Q: The target is a nuclear transport factor 2 family protein from Sphingomonadales, possibly just one domain of it: MRSPDEEAALAVVDRMKEGWQKLDGDLILSLFHDDAVMQSMMKEPYRGKAEIKAMLDGFFAIATAVRMEVLNRRVEGNVVTLERRDHFTARGKSGILPAVGIFEVEDGLIRTWREYYDWGMYERQIAD

The starting binder is a nanobody, numbered sequentially along its chain: QVQLQESGGGLVQAGGSLRLSCAASGRTDGIVIMGWYRQAPGKERELVATIDSDGITDYADSVRGRFTIARDNAKNTVYLQMNSLNPEDTAVYYCNAFKWDPDILDFVRYWGQGTQVTVSS

A: All structures and effects on binding here are computational predictions, not measurements.

Q: The first variant makes I33V in CDR1 and F98L in CDR3. Binder I33 rests against target A50 and E51, and F98 against target Y46 and E51. Do these changes improve affinity?

A: Yes, predicted affinity improves greatly, and this variant becomes the parent. Both smaller side chains keep the same partners. Binder Y37 and L47 now reach target R47, and binder D54 forms a salt bridge with target K53, though binder D106 loses its hydrogen bond to target Y46. Less bulk may let the surfaces settle together, but neither change can be credited alone.

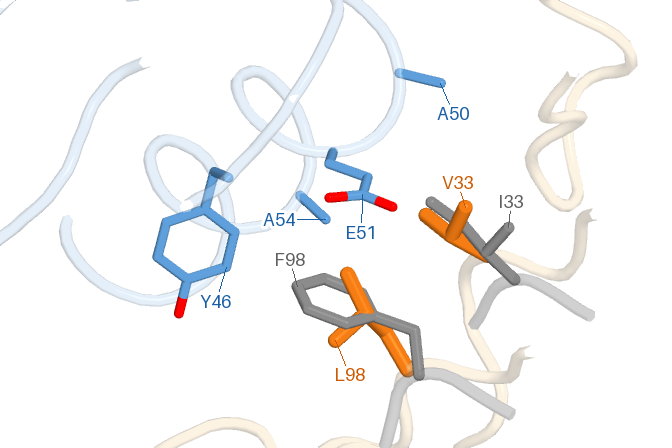
I33V and F98L beside target Y46, A50, E51 and A54, with old side chains gray, new ones orange and target residues blue. Dashes in these pictures mark polar contacts in a single prediction; some don't hold up in repeat predictions, and the text doesn't count them.

Q: Binder D58, in CDR2, touches target G48 and K49 and hydrogen-bonds to the backbone of K49 and A50. W100, in CDR3, lies on target G58. Is D58F with W100D deleterious?

A: Yes, severely so in the prediction. The binder shifts, putting F58 against target A65 and T89 and pairing D100 with target R85. Phenylalanine cannot make those backbone hydrogen bonds, and aspartate lacks tryptophan's broad face, so two anchors probably go at once.

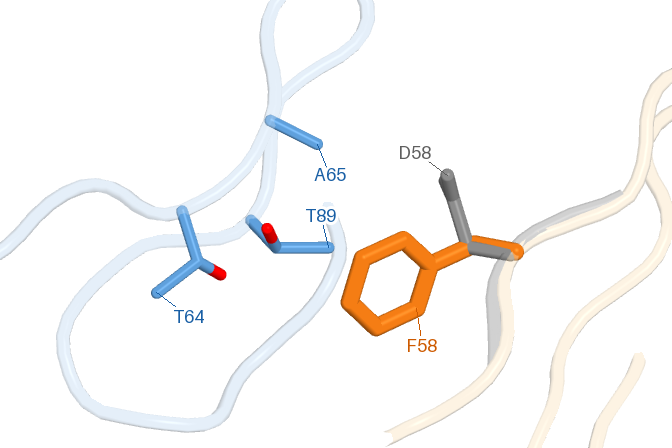
D58F near target T64, A65 and T89, with the old binder laid onto the new pose.

Q: Would D58E with W100V, replacing the same two residues, give me a better binder?

A: No, a much worse one is predicted. Binder E58 still touches target K49, but loses the backbone hydrogen bonds and sits near the like charge of target D34. V100 finds no lasting contact. Either change could be responsible.

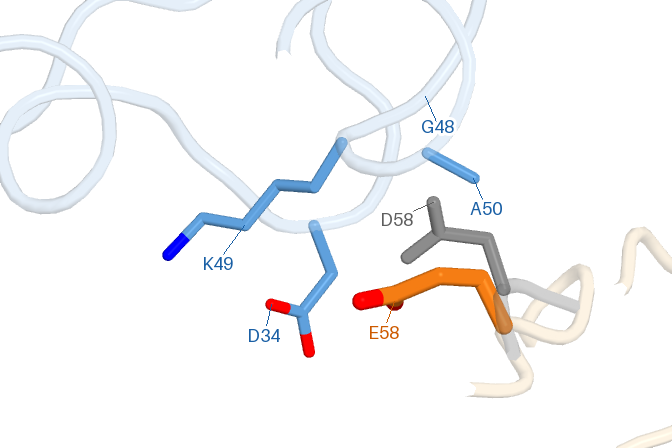
D58E with target D34, G48, K49 and A50.

Q: In CDR1, binder V32 grazes target A54, while V33 sits against target A50 and E51. Is binding worse or better with V32I and V33D?

A: Far worse, as modelled. The binder adopts another pose, with I32 on target A50, E51 and A54 and D33 making no stable contact. An aspartate is probably unwelcome so close to the target's acidic E51.

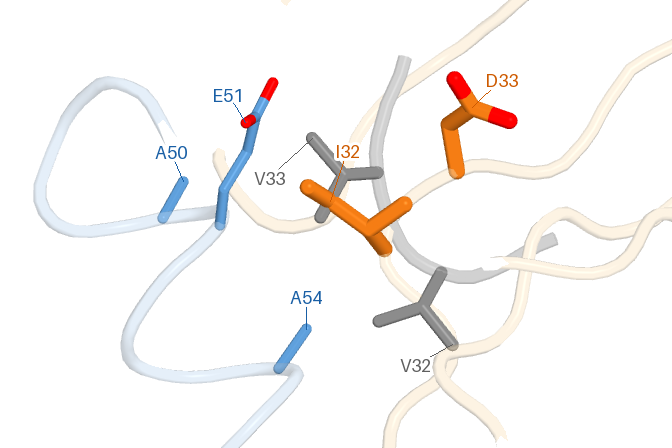
V32I and V33D with target A50, E51 and A54.

Q: Binder L98 lies against target Y46 and E51, and D106, also in CDR3, has a salt bridge with target K43. Does L98Y with D106S improve affinity?

A: No, predicted affinity drops sharply. No reliable binding arrangement emerges, so new contacts cannot be read. Tyrosine may crowd a space that suits leucine, and serine gives up the charge that pairs with the lysine.

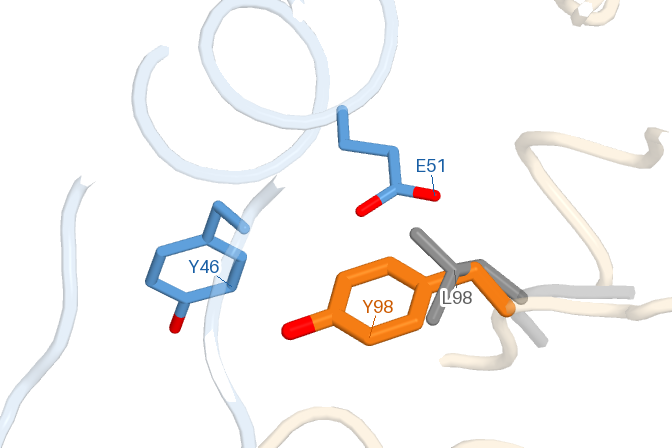
L98Y with target Y46 and E51.

Q: Binder I56, in CDR2, leans on target K53. Is I56E deleterious?

A: No, it is predicted to be about neutral, and the parent stays. E56 does not settle against the target, despite the nearby lysine. The salt bridge from binder D54 to target K53 and the contact of binder D58 with target G48 also disappear, which suggests that these contacts contribute little.

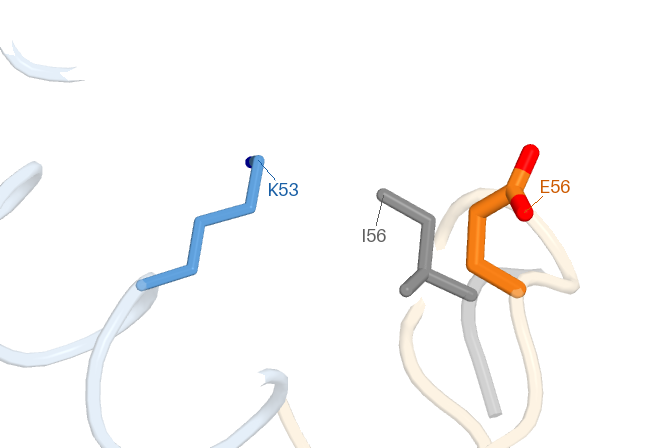
I56E beside target K53.

Q: In CDR3, binder F107 covers target A54 and M55. R109 forms salt bridges with target E44 and E51 and hydrogen-bonds to the backbone of target P45. Would F107M with R109Y make a better binder?

A: No, the prediction is a far worse binder. M107 keeps both partners and adds target Y46. Y109 lies along target E44, P45, Y46 and E51, hydrogen-bonding to P45 and E51, but has no charge to offer the two glutamates. The lost salt bridges are a likely cause, although the methionine may contribute.

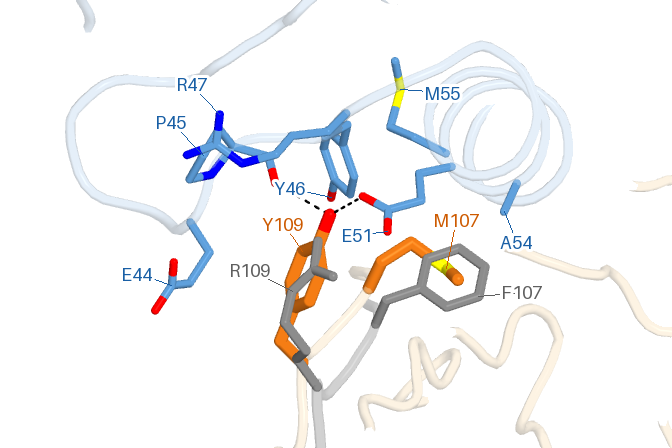
F107M and R109Y with target E44, P45, Y46, R47, E51, A54 and M55.

Q: Binder N96, in CDR3, only brushes target E51, and R109 bridges that glutamate and E44. Is binding worse or better with N96A and R109K?

A: It is computed to be much worse. A96 has no persistent contact. K109 keeps the links to target P45 and E51 but loses E44. Arginine's wide, forked tip can probably span both acids where lysine's single amine cannot, though the effect of N96A is not separated out.

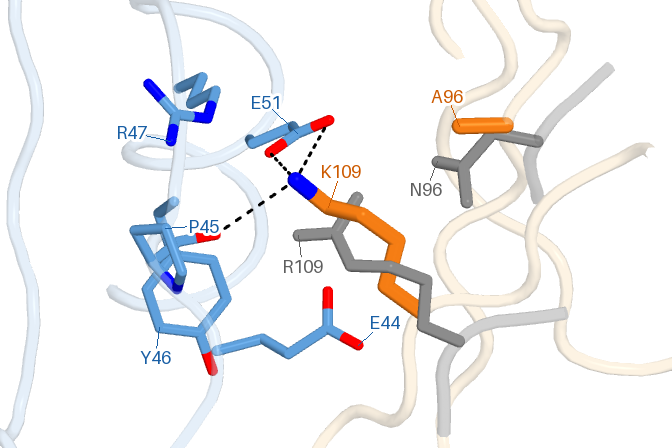
N96A and R109K with target E44, P45, Y46, R47 and E51.

Q: Binder L98 contacts target Y46 and E51, and W100 contacts target G58. Does L98N with W100S improve affinity?

A: No, expected affinity falls steeply, and the binder finds no convincing placement. Both changes swap hydrophobic side chains for more polar ones, plausibly leaving CDR3 too little surface to bury against the target.

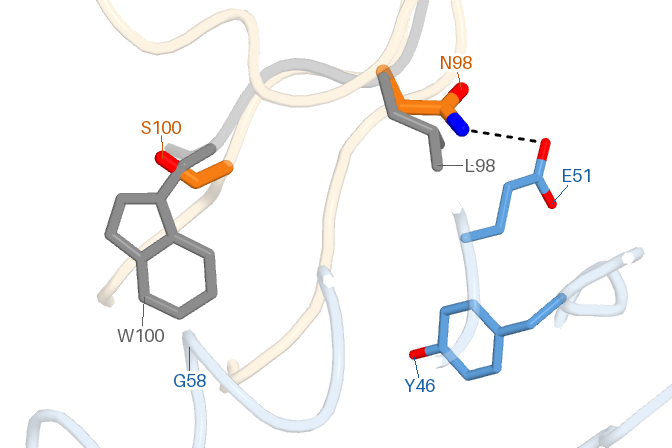
L98N and W100S with target Y46, E51 and G58.

Q: Is W100I alone deleterious, replacing the binder's ring over target G58?

A: Yes, it is predicted to weaken binding. I100 fails to hold any contact, so being hydrophobic is apparently not enough. Glycine has no side chain and leaves an open spot on the target helix, which a long, flat tryptophan probably covers better than a short, branched residue.

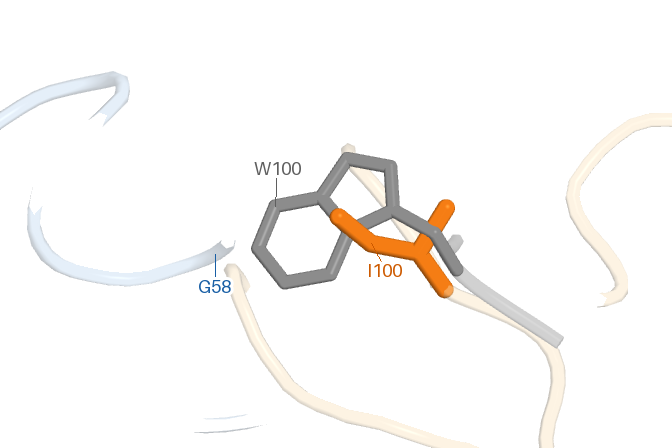
W100I beside target G58.

Q: Binder D54, in CDR2, has its salt bridge with target K53. Would D54T give me a better binder?

A: No, a roughly equivalent one is predicted, so the parent is kept. T54 loses the bridge and gains nothing in its place. This charge pair seems dispensable, perhaps because water competes well for both partners.

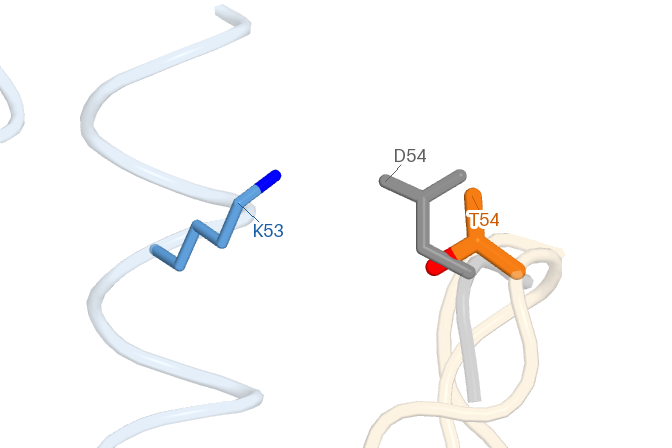
D54T beside target K53.

Q: Binder D52, in CDR2, skims target A50 and K53, and L98 sits on target Y46 and E51. Is binding worse or better with D52Q and L98N?

A: Worse, by the prediction. The binder shifts, with Q52 hydrogen-bonding to the backbone of target A50 and N98 to target E51. However, position 98 leaves target Y46, and framework residue Y37 of the binder loses both its contact with target R47 and a hydrogen bond to E51. The new polar links apparently do not repay those losses.

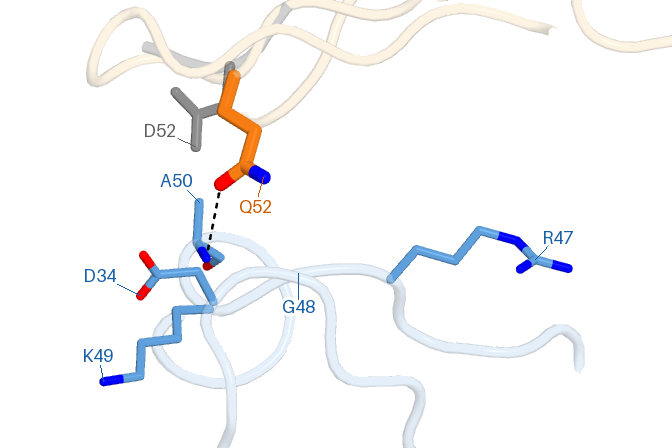
D52Q near target D34, R47, G48, K49 and A50, with the old binder laid onto the new pose.

Q: Binder T50, in CDR2, touches target E51, as does L98, which also meets target Y46. Does T50I with L98I improve affinity?

A: No, modelled affinity drops a long way, with no trustworthy pose to inspect. Isoleucine at 50 removes a hydroxyl beside the glutamate, and at 98 it branches closer to the backbone than leucine does. Either could spoil a close fit.

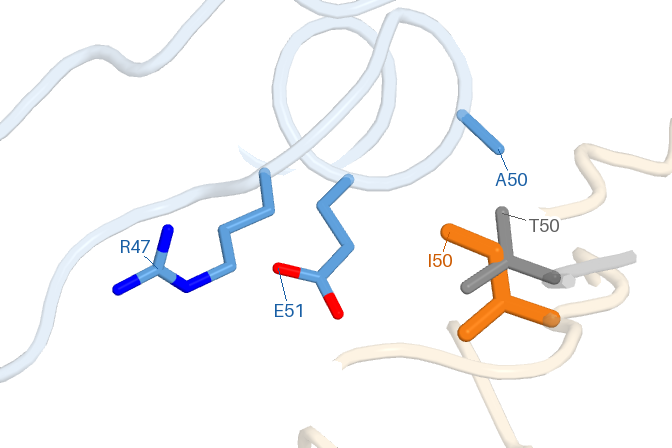
T50I with target R47, A50 and E51.

Q: Is I56L deleterious, given that binder I56 rests on target K53?

A: No, it is predicted to be advantageous, and this variant becomes the parent. L56 lies against target A50 instead. Leucine's branch sits farther out, which may help it reach the alanine's methyl group for a better hydrophobic contact.

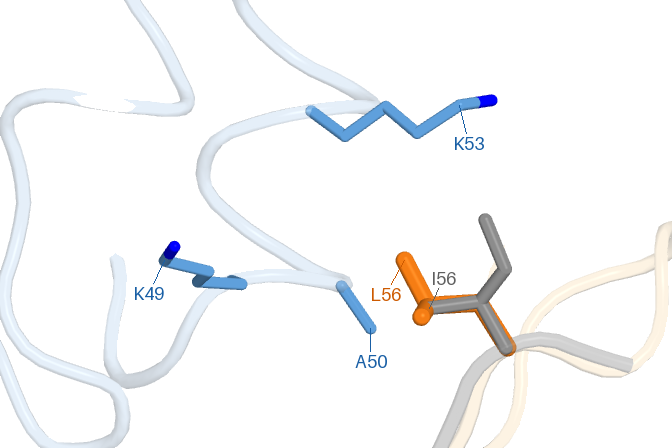
I56L with target K49, A50 and K53.

Q: Binder L56 now touches target A50, and R109 holds target E44, P45 and E51. Would L56R with R109P yield a better binder?

A: No, a far worse one is expected, and its position on the target is unresolved. Proline cannot replace arginine's salt bridges and may distort CDR3, while R56 would bring a positive charge near target K49 and K53. Both are plausible causes.

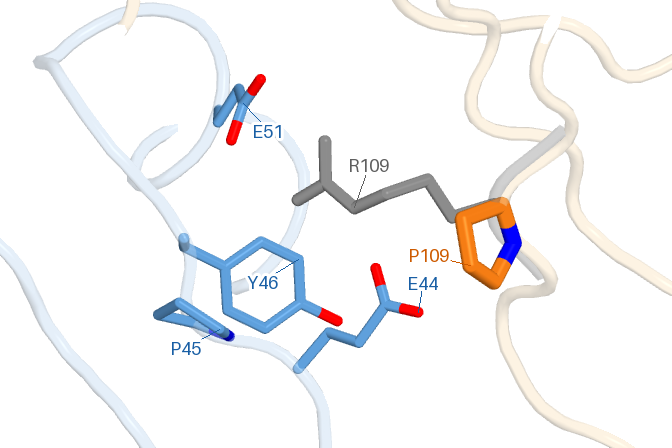
R109P near target E44, P45, Y46 and E51, with the variant laid onto the earlier design's pose.

Q: Is binding worse or better with L98E alone, at the binder's contact with target Y46 and E51?

A: Much worse, in the model. E98 loses target Y46 and presses its negative charge against target E51, where repulsion is the likely problem. Binder Y37 and L47 also leave target R47. New contacts elsewhere, including a salt bridge from binder D103 to target R91, do not compensate.

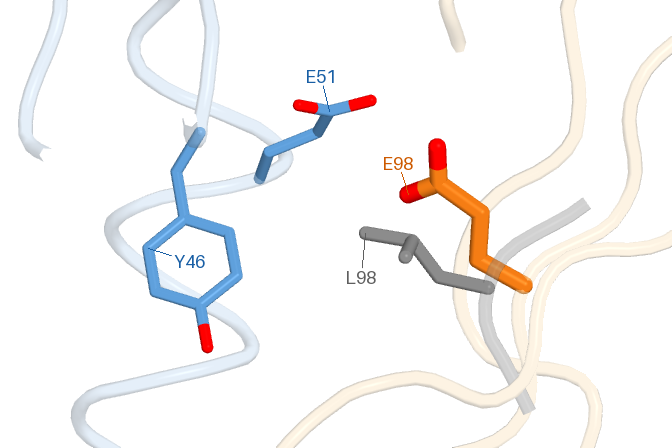
L98E with target Y46 and E51.

Q: Binder D58 touches target G48 and K49 and hydrogen-bonds to the backbone of K49 and A50, while F107 covers target A54 and M55. Does D58E with F107L improve affinity?

A: Yes, predicted affinity improves, and both changes are kept. E58 lies against target K49 and A50, retaining the hydrogen bond to A50. L107 keeps its partners, adds target Y46, and makes backbone hydrogen bonds to target K43 and Y46. Binder P102 gains a backbone hydrogen bond to target R91, and binder I104 gains one to target Y122 while touching W119.

The smaller leucine may let CDR3 seat more closely, though neither change is tested alone. The result also suggests that W100V was the larger problem in the earlier variant containing D58E.

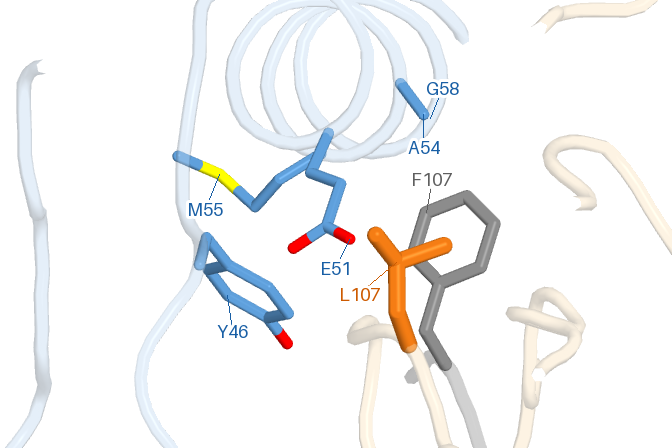
F107L with target Y46, E51, A54, M55 and G58.

Q: Which design is best overall?

A: That variant, carrying I33V, I56L, D58E, F98L and F107L. It is predicted to bind far better than the start, with a confidently modelled interface. Its sequence is: QVQLQESGGGLVQAGGSLRLSCAASGRTDGIVVMGWYRQAPGKERELVATIDSDGLTEYADSVRGRFTIARDNAKNTVYLQMNSLNPEDTAVYYCNALKWDPDILDLVRYWGQGTQVTVSS

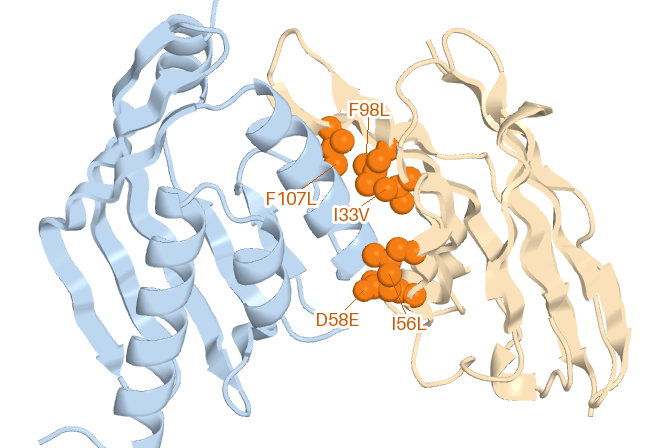
The final complex, with the target pale blue, the binder pale orange and side chains that differ from the start as orange spheres.

Q: What does this target want from a binder?

A: The predictions favor an interface carried mainly by CDR3. They favor leucine at binder 98 against target Y46 and E51, tryptophan at 100 over target G58 and F59, and arginine at 109 spanning target E44 and E51. Binder D106 pairs with target K43, and L107 lies on target Y46, A54 and M55. Binder I104 and L105 extend the hydrophobic contact to target W119, I62 and I126, although neither is varied.

Around that loop, the best design uses a small hydrophobic residue at binder 33, leucine at 56, and an acid at 58 that hydrogen-bonds to the target backbone. The binder's framework contributes too, with Y37 and L47 against target R47, Y37 bonded to target E51, and W111 bonded to target E44. The charge pair with target K53 appears optional.

The predictions argue against placing an acid beside target E51, shrinking binder W100, or making position 98 polar. Every variant replacing binder R109 also fares badly, though each carries a second change. At this site, close fit and matched charge appear to count for more than added bulk or extra hydrogen bonds.